# Shaping an antibody against a DUF4926 domain

A phenylalanine in a target loop was the most distinctive residue of this site, with side chains from both antibody chains gathered around it. The target was a DUF4926 domain-containing protein from Pseudomonadota, and the binder an antibody Fv. All structures and binding changes described here were computed, and none was observed experimentally.

Target sequence: MIYKQYSVVKLKKLNRDFCKEDSIFGDSLPKVGDEAAIVEVYTEPTIGYELECVSENGDTSWLVTFSPEDAVFEVVYEST

Starting design: VH: EVQLVESGGGLVQPGGSLRLSCAASGFTVGHYIMSWVRQAPGKGLEWVATIMAVGGSTYYLDSVKGRFTISRDSSKNTLYLQMNSLRAEDTAVYYCAPFSERGFAYWGQGTLVTVSS VL: DIQMTQSPSSLSASVGDRVTITCKASQNIYDRLAWYQQKPGKAPKTLIYLASYLNTGVPSRFSGSGSGTDFTLTISSLQPEDFATYFCLQYRTSYPTFGQGTKVEIK

Predicted complex (target, then binder):
């Protein structure tokens, strides 16, 4: 199952540790409960989802690429 | 097919203003992290500005901060660069490009801005 | 600021030669490095992303290696169409920076 670009997912569980080198933008790391939009979907060489999470004031909290195995996702909004 | 077309360049006097446009087809500008990159004639490439896809946070090269504003209009599927207080050193070809974990994968053909007395 | 130092600034080589261009970052950028080819009057074209991944449609004679601060672009057998200027880009931070470029001339 491949999620569509610009769908919004909630992180229900993290299956790996994240560190500063995983994120290009922002000062935070992914955590359970975060909601993020899929800004890019990669299918080669392997499936990857580039996720952007924003804070309450609209600043980017983090930008991280997840493999499908890196977390359990709940689809909050599916892009058409 | 992804297409990016920059426009709005031209000749302007120091202290003047121009607004550059980047019209996109084959993708939605508001869904991508978008950047402007410039190249002075005979010189190297220089990143200018970025607007984030979701939150709309903006980042600028220090020398243009306060003078340039990156923005987009989702209804027109267009990225903009408002350039005020132009200086001779702003003379360059300006490219728009989406940004991702793969860098700047697609580039428009550029639009020339010449700042001269 | 992350400064990218590219070497050499120019080189001349014959068709069939192996060409190596290096790029050094002023601090650790992990694998967040791309290589671009630019011909006169044209927009840059992506060759390599994430230090070593070949972009779609790029000939296999191009390869990238390195991580951290030291990176290399290699052209295994130079072709006439490879006459161009090559740039590296770090995109580890919100403030991407390019190397100064390497002009490759065909003898």
């Amino acid at each position: 199952m491949i999620y569509k670009q610009y769908s919004v997912v909630k992180l229900k569980k993290l299956n790996r540790d994240f560190c500063k080198e995983d994120s290009i933008f922002g000062d935070s790391l992914p955590k359970v409960g975060d909601e993020a939009a899929i800004v890019e979907v990669y299918t080669e060489p392997t499936i990857g989802y580039e996720l952007e999470c924003v804070s309450e004031n609209g600043d980017t909290s983090w930008l991280v690429t997840f493999s499908p195995e890196d977390a359990v996702f709940e689809v909050v909004y599916e892009s058409t | 097919e992804v297409q990016l077309v920059e426009s709005g360049g031209g000749l302007v006097q120091p202290g003047g203003s121009l607004r550059l446009s980047c019209a996109a087809s084959g993708f939605t500008v508001g869904h991508y992290i978008m950047s402007w990159v410039r190249q002075a004639p005979g010189k190297g490439l220089e990143w200018v500005a970025t607007i984030m896809a979701v939150g709309g946070s903006t980042y600028y090269l220090d020398s243009v901060k306060g003078r340039f504003t990156i923005s987009r209009d989702s209804s027109k599927n267009t990225l903009y660069l408002q350039m005020n207080s132009l200086r001779a050193e702003d003379t360059a070809v300006y490219y728009c490009a989406p940004f991702s974990e793969r860098g700047f994968a697609y580039w428009g053909q550029g639009t020339l801005v010449t700042v001269s007395s | 600021d992350i400064q990218m130092t590219q070497s050499p600034s120019s080189l001349s080589a014959s068709v069939g030669d192996r060409v190596t261009i290096t790029c050094k970052a002023s601090q650790n950028i992990y694998d967040r490095l791309a290589w671009y080819q630019q011909k006169p009057g044209k927009a840059p074209k992506t060759l390599i992303y994430l230090a070593s991944y070949l972009n779609t449609g790029v000939p296999s004679r191009f390869s990238g290696s390195g991580s951290g601060t030291d990176f290399t672009l290699t052209i295994s057998s130079l072709q006439p169409e490879d006459f161009a200027t090559y740039f590296c880009l770090q995109y580890r931070t919100s403030y991407p920076t390019f190397g100064q470029g390497t002009k490759v001339e065909i003898k």

Residues are numbered sequentially along each chain. Each candidate was built on and compared with the reference, the best design up to that point.

## Candidate 1

Heavy-chain E101->P replaced a CDR-H3 glutamate that hydrogen-bonded to target Y42 and E50 through its backbone, and also bonded to T65. The candidate scored far below the reference and could not be placed reliably on the target. Proline lacks both a backbone NH and a polar side chain, so it probably broke this network.

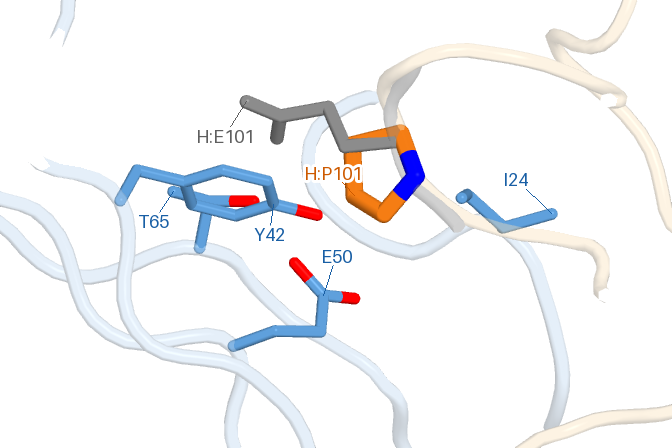
Heavy-chain E101->P near target Y42, E50 and T65, with the old side chain gray, the new one orange and the target blue. In every panel, a dashed line is a polar contact in that particular model; the discussion ignores those that don't recur across predictions.

## Candidate 2

Heavy-chain Y59->I removed a CDR-H2 ring that lay against target F25, the loop phenylalanine. Predicted binding was reduced, and no trustworthy pose emerged. A shorter, branched side chain presumably could not cover F25 as the ring had.

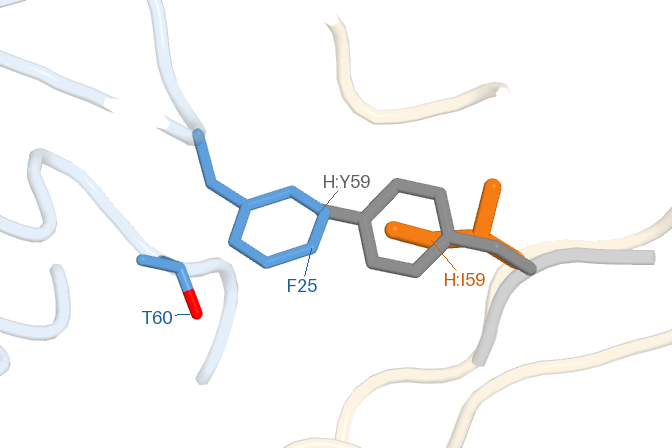
Heavy-chain Y59->I beside target F25 and T60.

## Candidate 3

Heavy-chain Y32->N changed a CDR-H1 tyrosine that only grazed target Q5 and E40. This candidate was expected to be a stronger binder and became the reference. The asparagine hydrogen-bonded to and packed against target Y6, which heavy-chain T28 now touched too, although heavy-chain V54 lost contact with target A37. The smaller side chain seemed to let the loop settle against Y6.

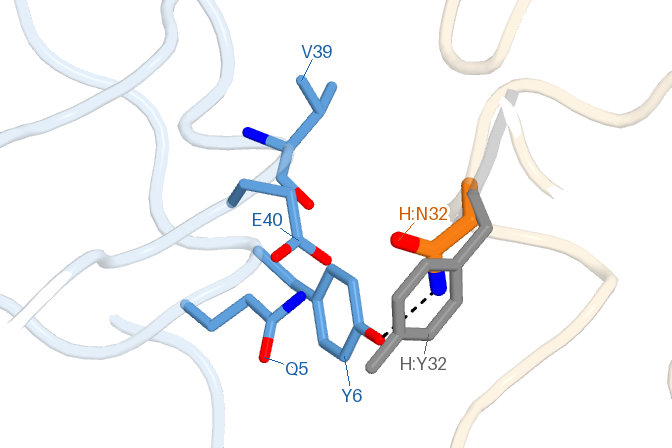
Heavy-chain Y32->N among target Q5, Y6, V39 and E40.

## Candidate 4

Heavy-chain G55->S/S100->T altered a CDR-H2 glycine that skimmed target E52, V54 and G58, and a CDR-H3 serine bonded to target Y42. Predicted binding was essentially unchanged, so the reference stayed. The new serine hydrogen-bonded to target E52 and T60, while the threonine lost the Y42 bond. A gain and a loss may have cancelled.

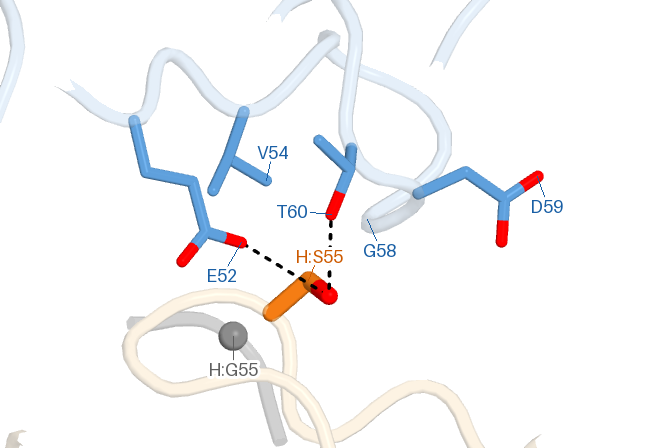
Heavy-chain G55->S near target E52, V54, D59 and T60.

## Candidate 5

Light-chain R92->V removed a CDR-L3 arginine that hydrogen-bonded to the backbone of target K20 and S23. The candidate scored level with the reference and was not kept. Valine merely brushed target S23 and I24, suggesting that those bonds were worth little, perhaps because water could replace them.

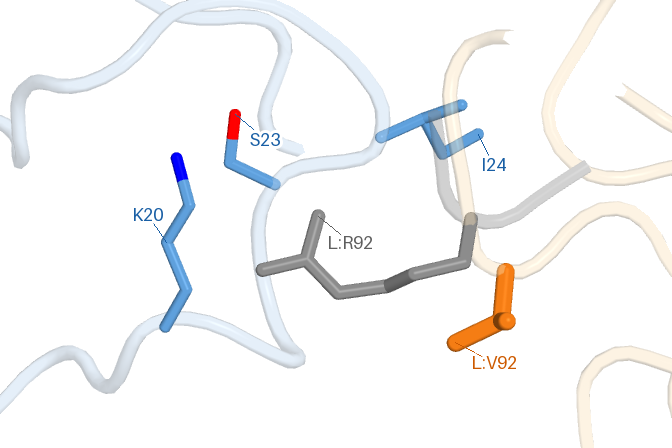
Light-chain R92->V beside target K20, S23 and I24.

## Candidate 6

Light-chain R32->P replaced a CDR-L1 arginine that bonded to the backbone of target E21 and D22 and rested on D22 and I24. A weaker binder was predicted. Proline made no lasting contact, so the cost could have come from losing a positive charge beside an acidic patch, or from constraining the loop.

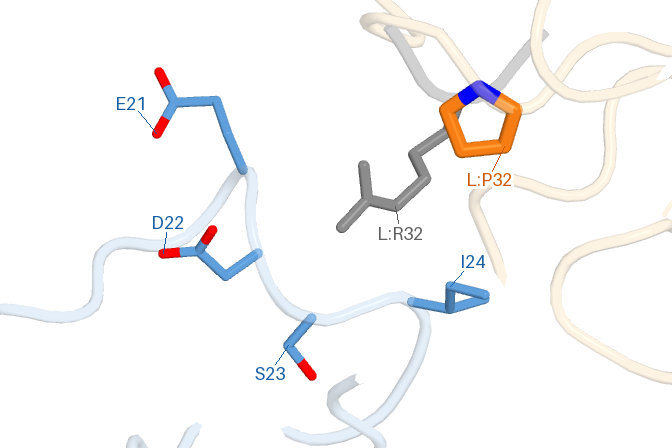
Light-chain R32->P facing target E21, D22 and I24.

## Candidate 7

Heavy-chain G55->S was tried alone, at the glycine lying loosely over target E52, V54 and G58. Predicted binding improved, and this became the reference. Serine again bonded to target E52 and T60 and packed against V54 and D59. A small hydroxyl apparently suited this polar niche, and the threonine in candidate 4 had probably masked the benefit.

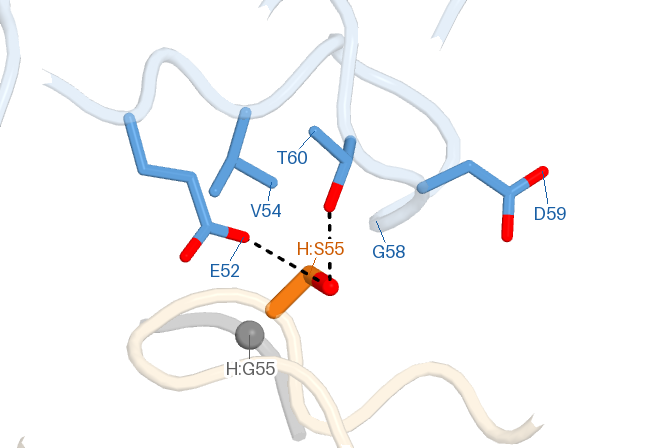
Heavy-chain G55->S among target E52, V54, D59 and T60.

## Candidate 8

Heavy-chain H31->R/S100->G changed a CDR-H1 histidine resting on target Y6 and the serine bonded to target Y42. The pair scored above the reference and was carried forward. Arginine kept the Y6 packing, while glycine gave up the hydrogen bond. The contacts did not explain the gain. A positive charge may have suited this acidic target, but neither change was tested alone.

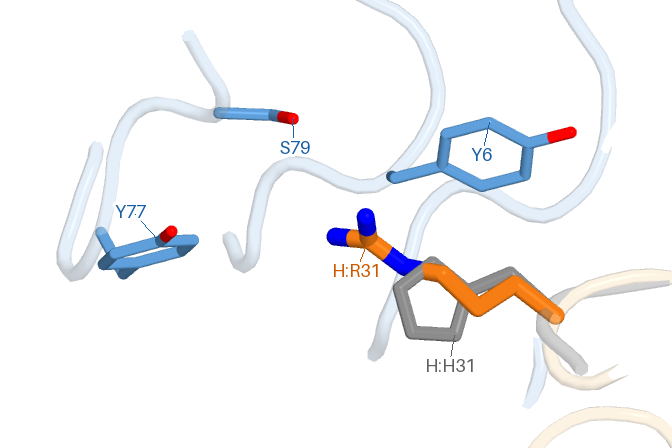
Heavy-chain H31->R near target Y6, Y77 and S79.

## Candidate 9

In heavy-chain S55->N/light-chain Y30->A, the serine had been bonded to target E52 and T60, and the CDR-L1 tyrosine had leaned on target E21. Predicted binding was greatly reduced. Asparagine kept a T60 bond and reached the target G58 backbone but lost E52. Alanine still touched E21, and light-chain Y91 gained packing on target I24. Either the missing E52 bonds or the missing ring could have been responsible.

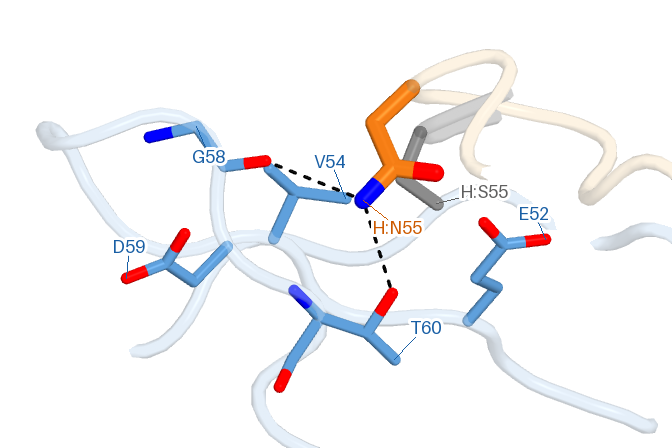
Heavy-chain S55->N near target E52, G58 and T60.

## Candidate 10

Heavy-chain V54->F/light-chain Y53->V exchanged a CDR-H2 valine packed on target E52 and V54, and a CDR-L2 tyrosine packed on target P45. The result was expected to be a much weaker binder. Phenylalanine kept the backbone bond to E52 and reached target A37 and V39, but the new valine lost P45. Rings stack well on proline, so that loss may have mattered, as might crowding by the phenylalanine.

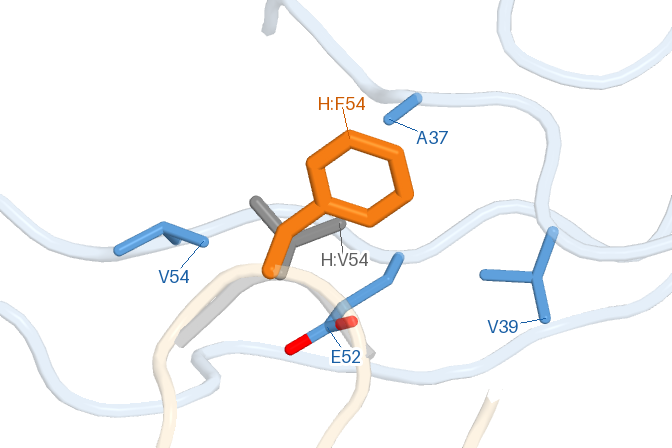
Heavy-chain V54->F against target A37, V39, E52 and V54.

## Candidate 11

Heavy-chain F99->L/light-chain T93->L replaced a CDR-H3 ring spanning target I24 and F25, and a CDR-L3 threonine that hardly reached I24. The candidate scored far below the reference. Heavy-chain L99 held F25 but lost I24, and light-chain L93 only brushed them. Poorer coverage of this hydrophobic pair was a likely cause, though the changes were not separated.

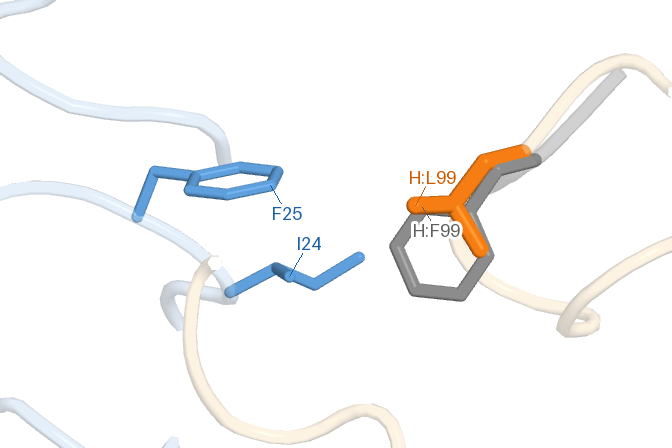
Heavy-chain F99->L beside target I24 and F25.

## Candidate 12

Heavy-chain S55->Q/light-chain T93->V revisited the serine bonded to target E52 and T60 and the threonine near target I24. Predicted binding was reduced. Glutamine packed on target V54 and G58 without either bond, although heavy-chain S57 gained one to the G58 backbone. Valine stayed as marginal as threonine, so the likelier problem was a glutamine too long for the niche.

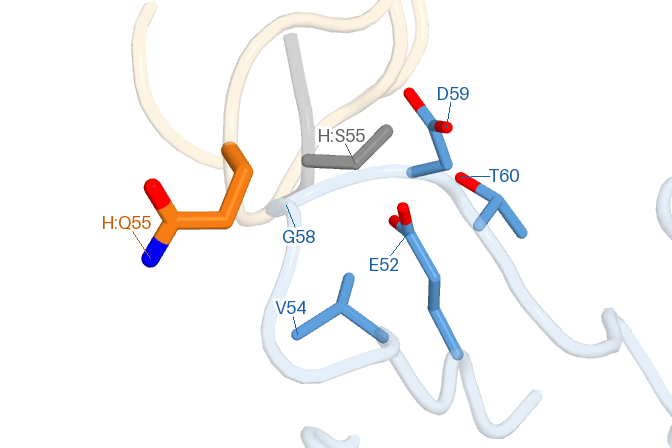
Heavy-chain S55->Q near target E52, V54, G58 and T60.

## Candidate 13

Light-chain Y49->F took the hydroxyl from a framework tyrosine on the fringe of target E44 and P45. Predicted binding hardly moved, and the reference stood. Phenylalanine made no persistent contact, consistent with a hydroxyl that had contributed little.

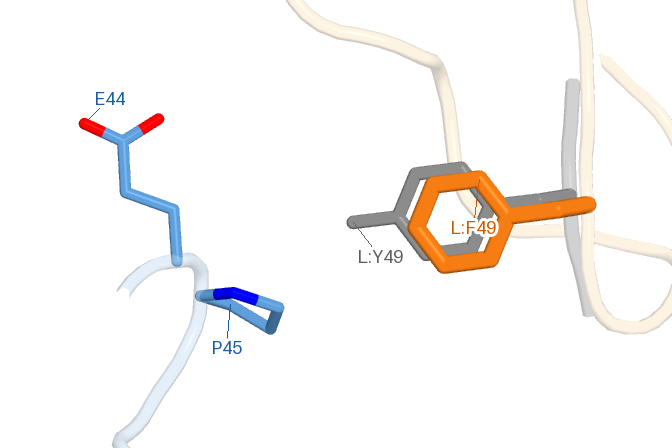
Light-chain Y49->F near target E44 and P45.

## Candidate 14

Heavy-chain N32->W/M52->W changed the asparagine bonded to target Y6 and the V39 backbone, and a CDR-H2 methionine packed among target F25, E52 and T60. A much weaker binder was predicted, with no dependable pose. One or both tryptophans were probably too bulky for these close-fitting positions.

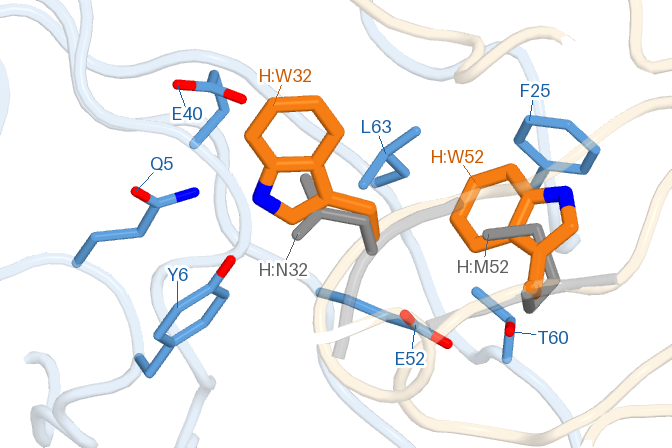
Heavy-chain N32->W/M52->W laid onto the earlier design's pose, near target Y6, F25, E52 and T60.

## Candidate 15

Heavy-chain R31->E/S55->Q reversed the charge resting on target Y6 and again replaced the serine bonded to target E52 and T60. The candidate scored far below the reference, and its placement was uncertain. The drop exceeded that of candidate 12, which shared the glutamine, hinting that the acidic target also disfavored the glutamate.

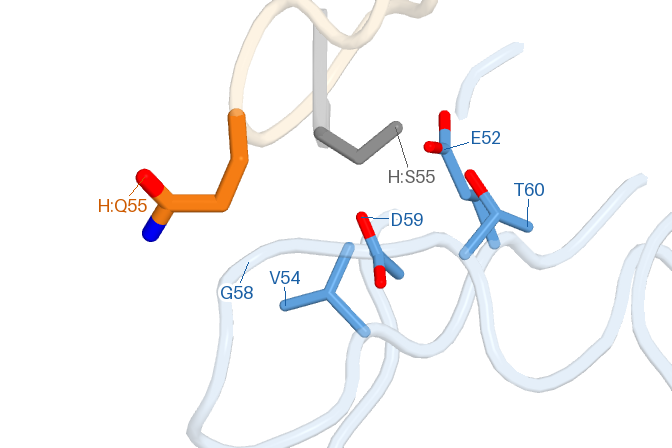
Heavy-chain S55->Q beside target E52, V54, D59 and T60.

## Candidate 16

Heavy-chain G100->T/light-chain Y91->L changed two residues with only glancing contacts, the glycine at target Y42 and E50 and the CDR-L3 tyrosine at target I24. Predicted binding improved, giving a new reference. Threonine packed on target E40, while leucine stayed peripheral. Heavy-chain S57 gained a bond to target D59, heavy-chain E101 moved against the like-charged target E50, and heavy-chain T28 left target Y6. Since this threonine had seemed unhelpful in candidate 4, its value may have depended on its neighbors, or the leucine may have supplied the gain.

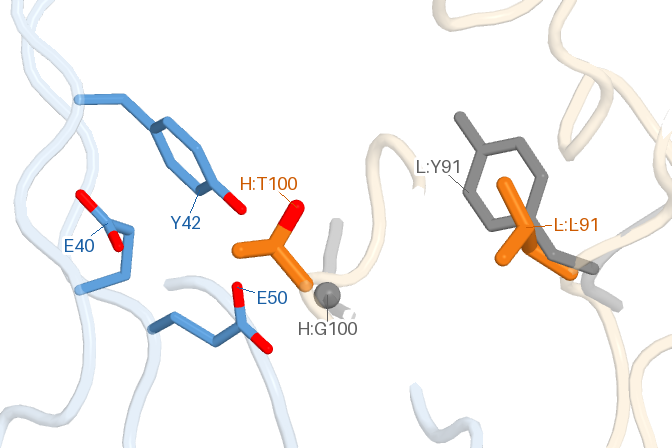
Heavy-chain G100->T/light-chain Y91->L, with target E40, Y42 and E50.

## Candidate 17

Heavy-chain E101->D/R102->A shortened the glutamate engaging target Y42, E50 and T65, and an arginine that lay on Y42 and bonded to the target E44 backbone. Predicted binding fell sharply. Aspartate kept hydrogen bonds to all three partners but no longer packed on Y42, and alanine lost the E44 bond and scarcely reached Y42. Uncovering that ring and removing a positive charge both plausibly contributed.

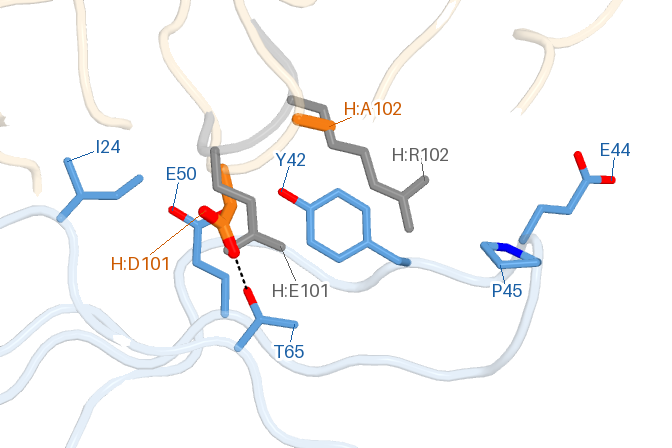
Heavy-chain E101->D/R102->A around target Y42, E44, E50 and T65.

## Candidate 18

Heavy-chain V54->A/S57->T altered the valine on target E52 and V54 and the CDR-H2 serine bonded to target D59. The candidate scored about the same as the reference and was not adopted. Alanine kept the backbone bond to E52 but lost target V54, threonine lost the D59 bond, and heavy-chain T28 returned to target Y6. The lost contacts were apparently minor or compensated.

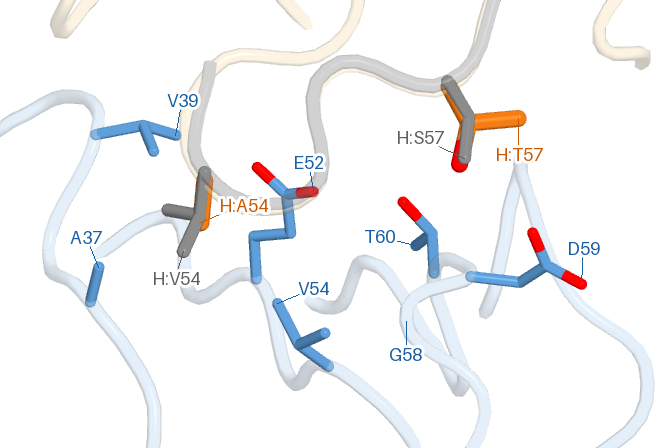
Heavy-chain V54->A/S57->T near target E52, V54, D59 and T60.

## The final design

Candidate 16 was the best overall, with a confidently modelled interface and predicted binding far above the start. It carried heavy-chain H31->R/Y32->N/G55->S/S100->T and light-chain Y91->L.

Final design: VH: EVQLVESGGGLVQPGGSLRLSCAASGFTVGRNIMSWVRQAPGKGLEWVATIMAVSGSTYYLDSVKGRFTISRDSSKNTLYLQMNSLRAEDTAVYYCAPFTERGFAYWGQGTLVTVSS VL: DIQMTQSPSSLSASVGDRVTITCKASQNIYDRLAWYQQKPGKAPKTLIYLASYLNTGVPSRFSGSGSGTDFTLTISSLQPEDFATYFCLQLRTSYPTFGQGTKVEIK

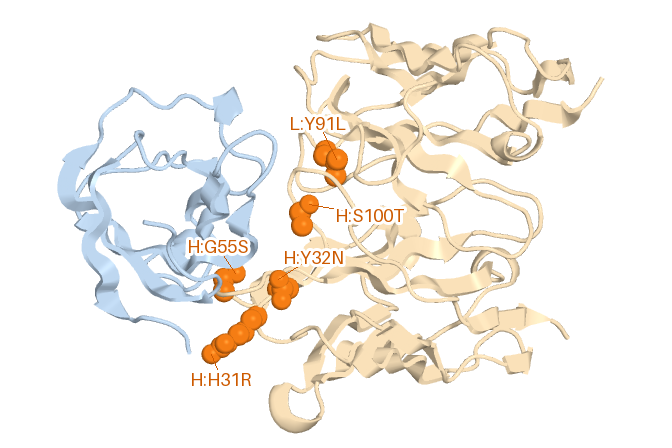
The final complex, with the target pale blue, the binder pale orange and the side chains that differ from the start as orange spheres.

## What this target wanted

The predictions favored aromatic cover for target I24 and F25, supplied by heavy-chain Y59 and probably F99. The clearest gains came from small polar side chains: heavy-chain N32 against target Y6, and heavy-chain S55 between target E52 and T60. Around target Y42 and E50, the model preferred an intact heavy-chain E101 and R102, combining backbone hydrogen bonds with long side chains for packing.

Positive charge appeared welcome at heavy-chain 31 and light-chain 32, though light-chain R92 was dispensable. Light-chain Y30 and Y53 seemed worth keeping, on evidence from paired changes only.

The predictions argued against proline at heavy-chain 101 or light-chain 32. Less certainly, they disfavored large rings at heavy-chain 32, 52 and 54, amides at heavy-chain 55, and an acidic side chain at heavy-chain 31.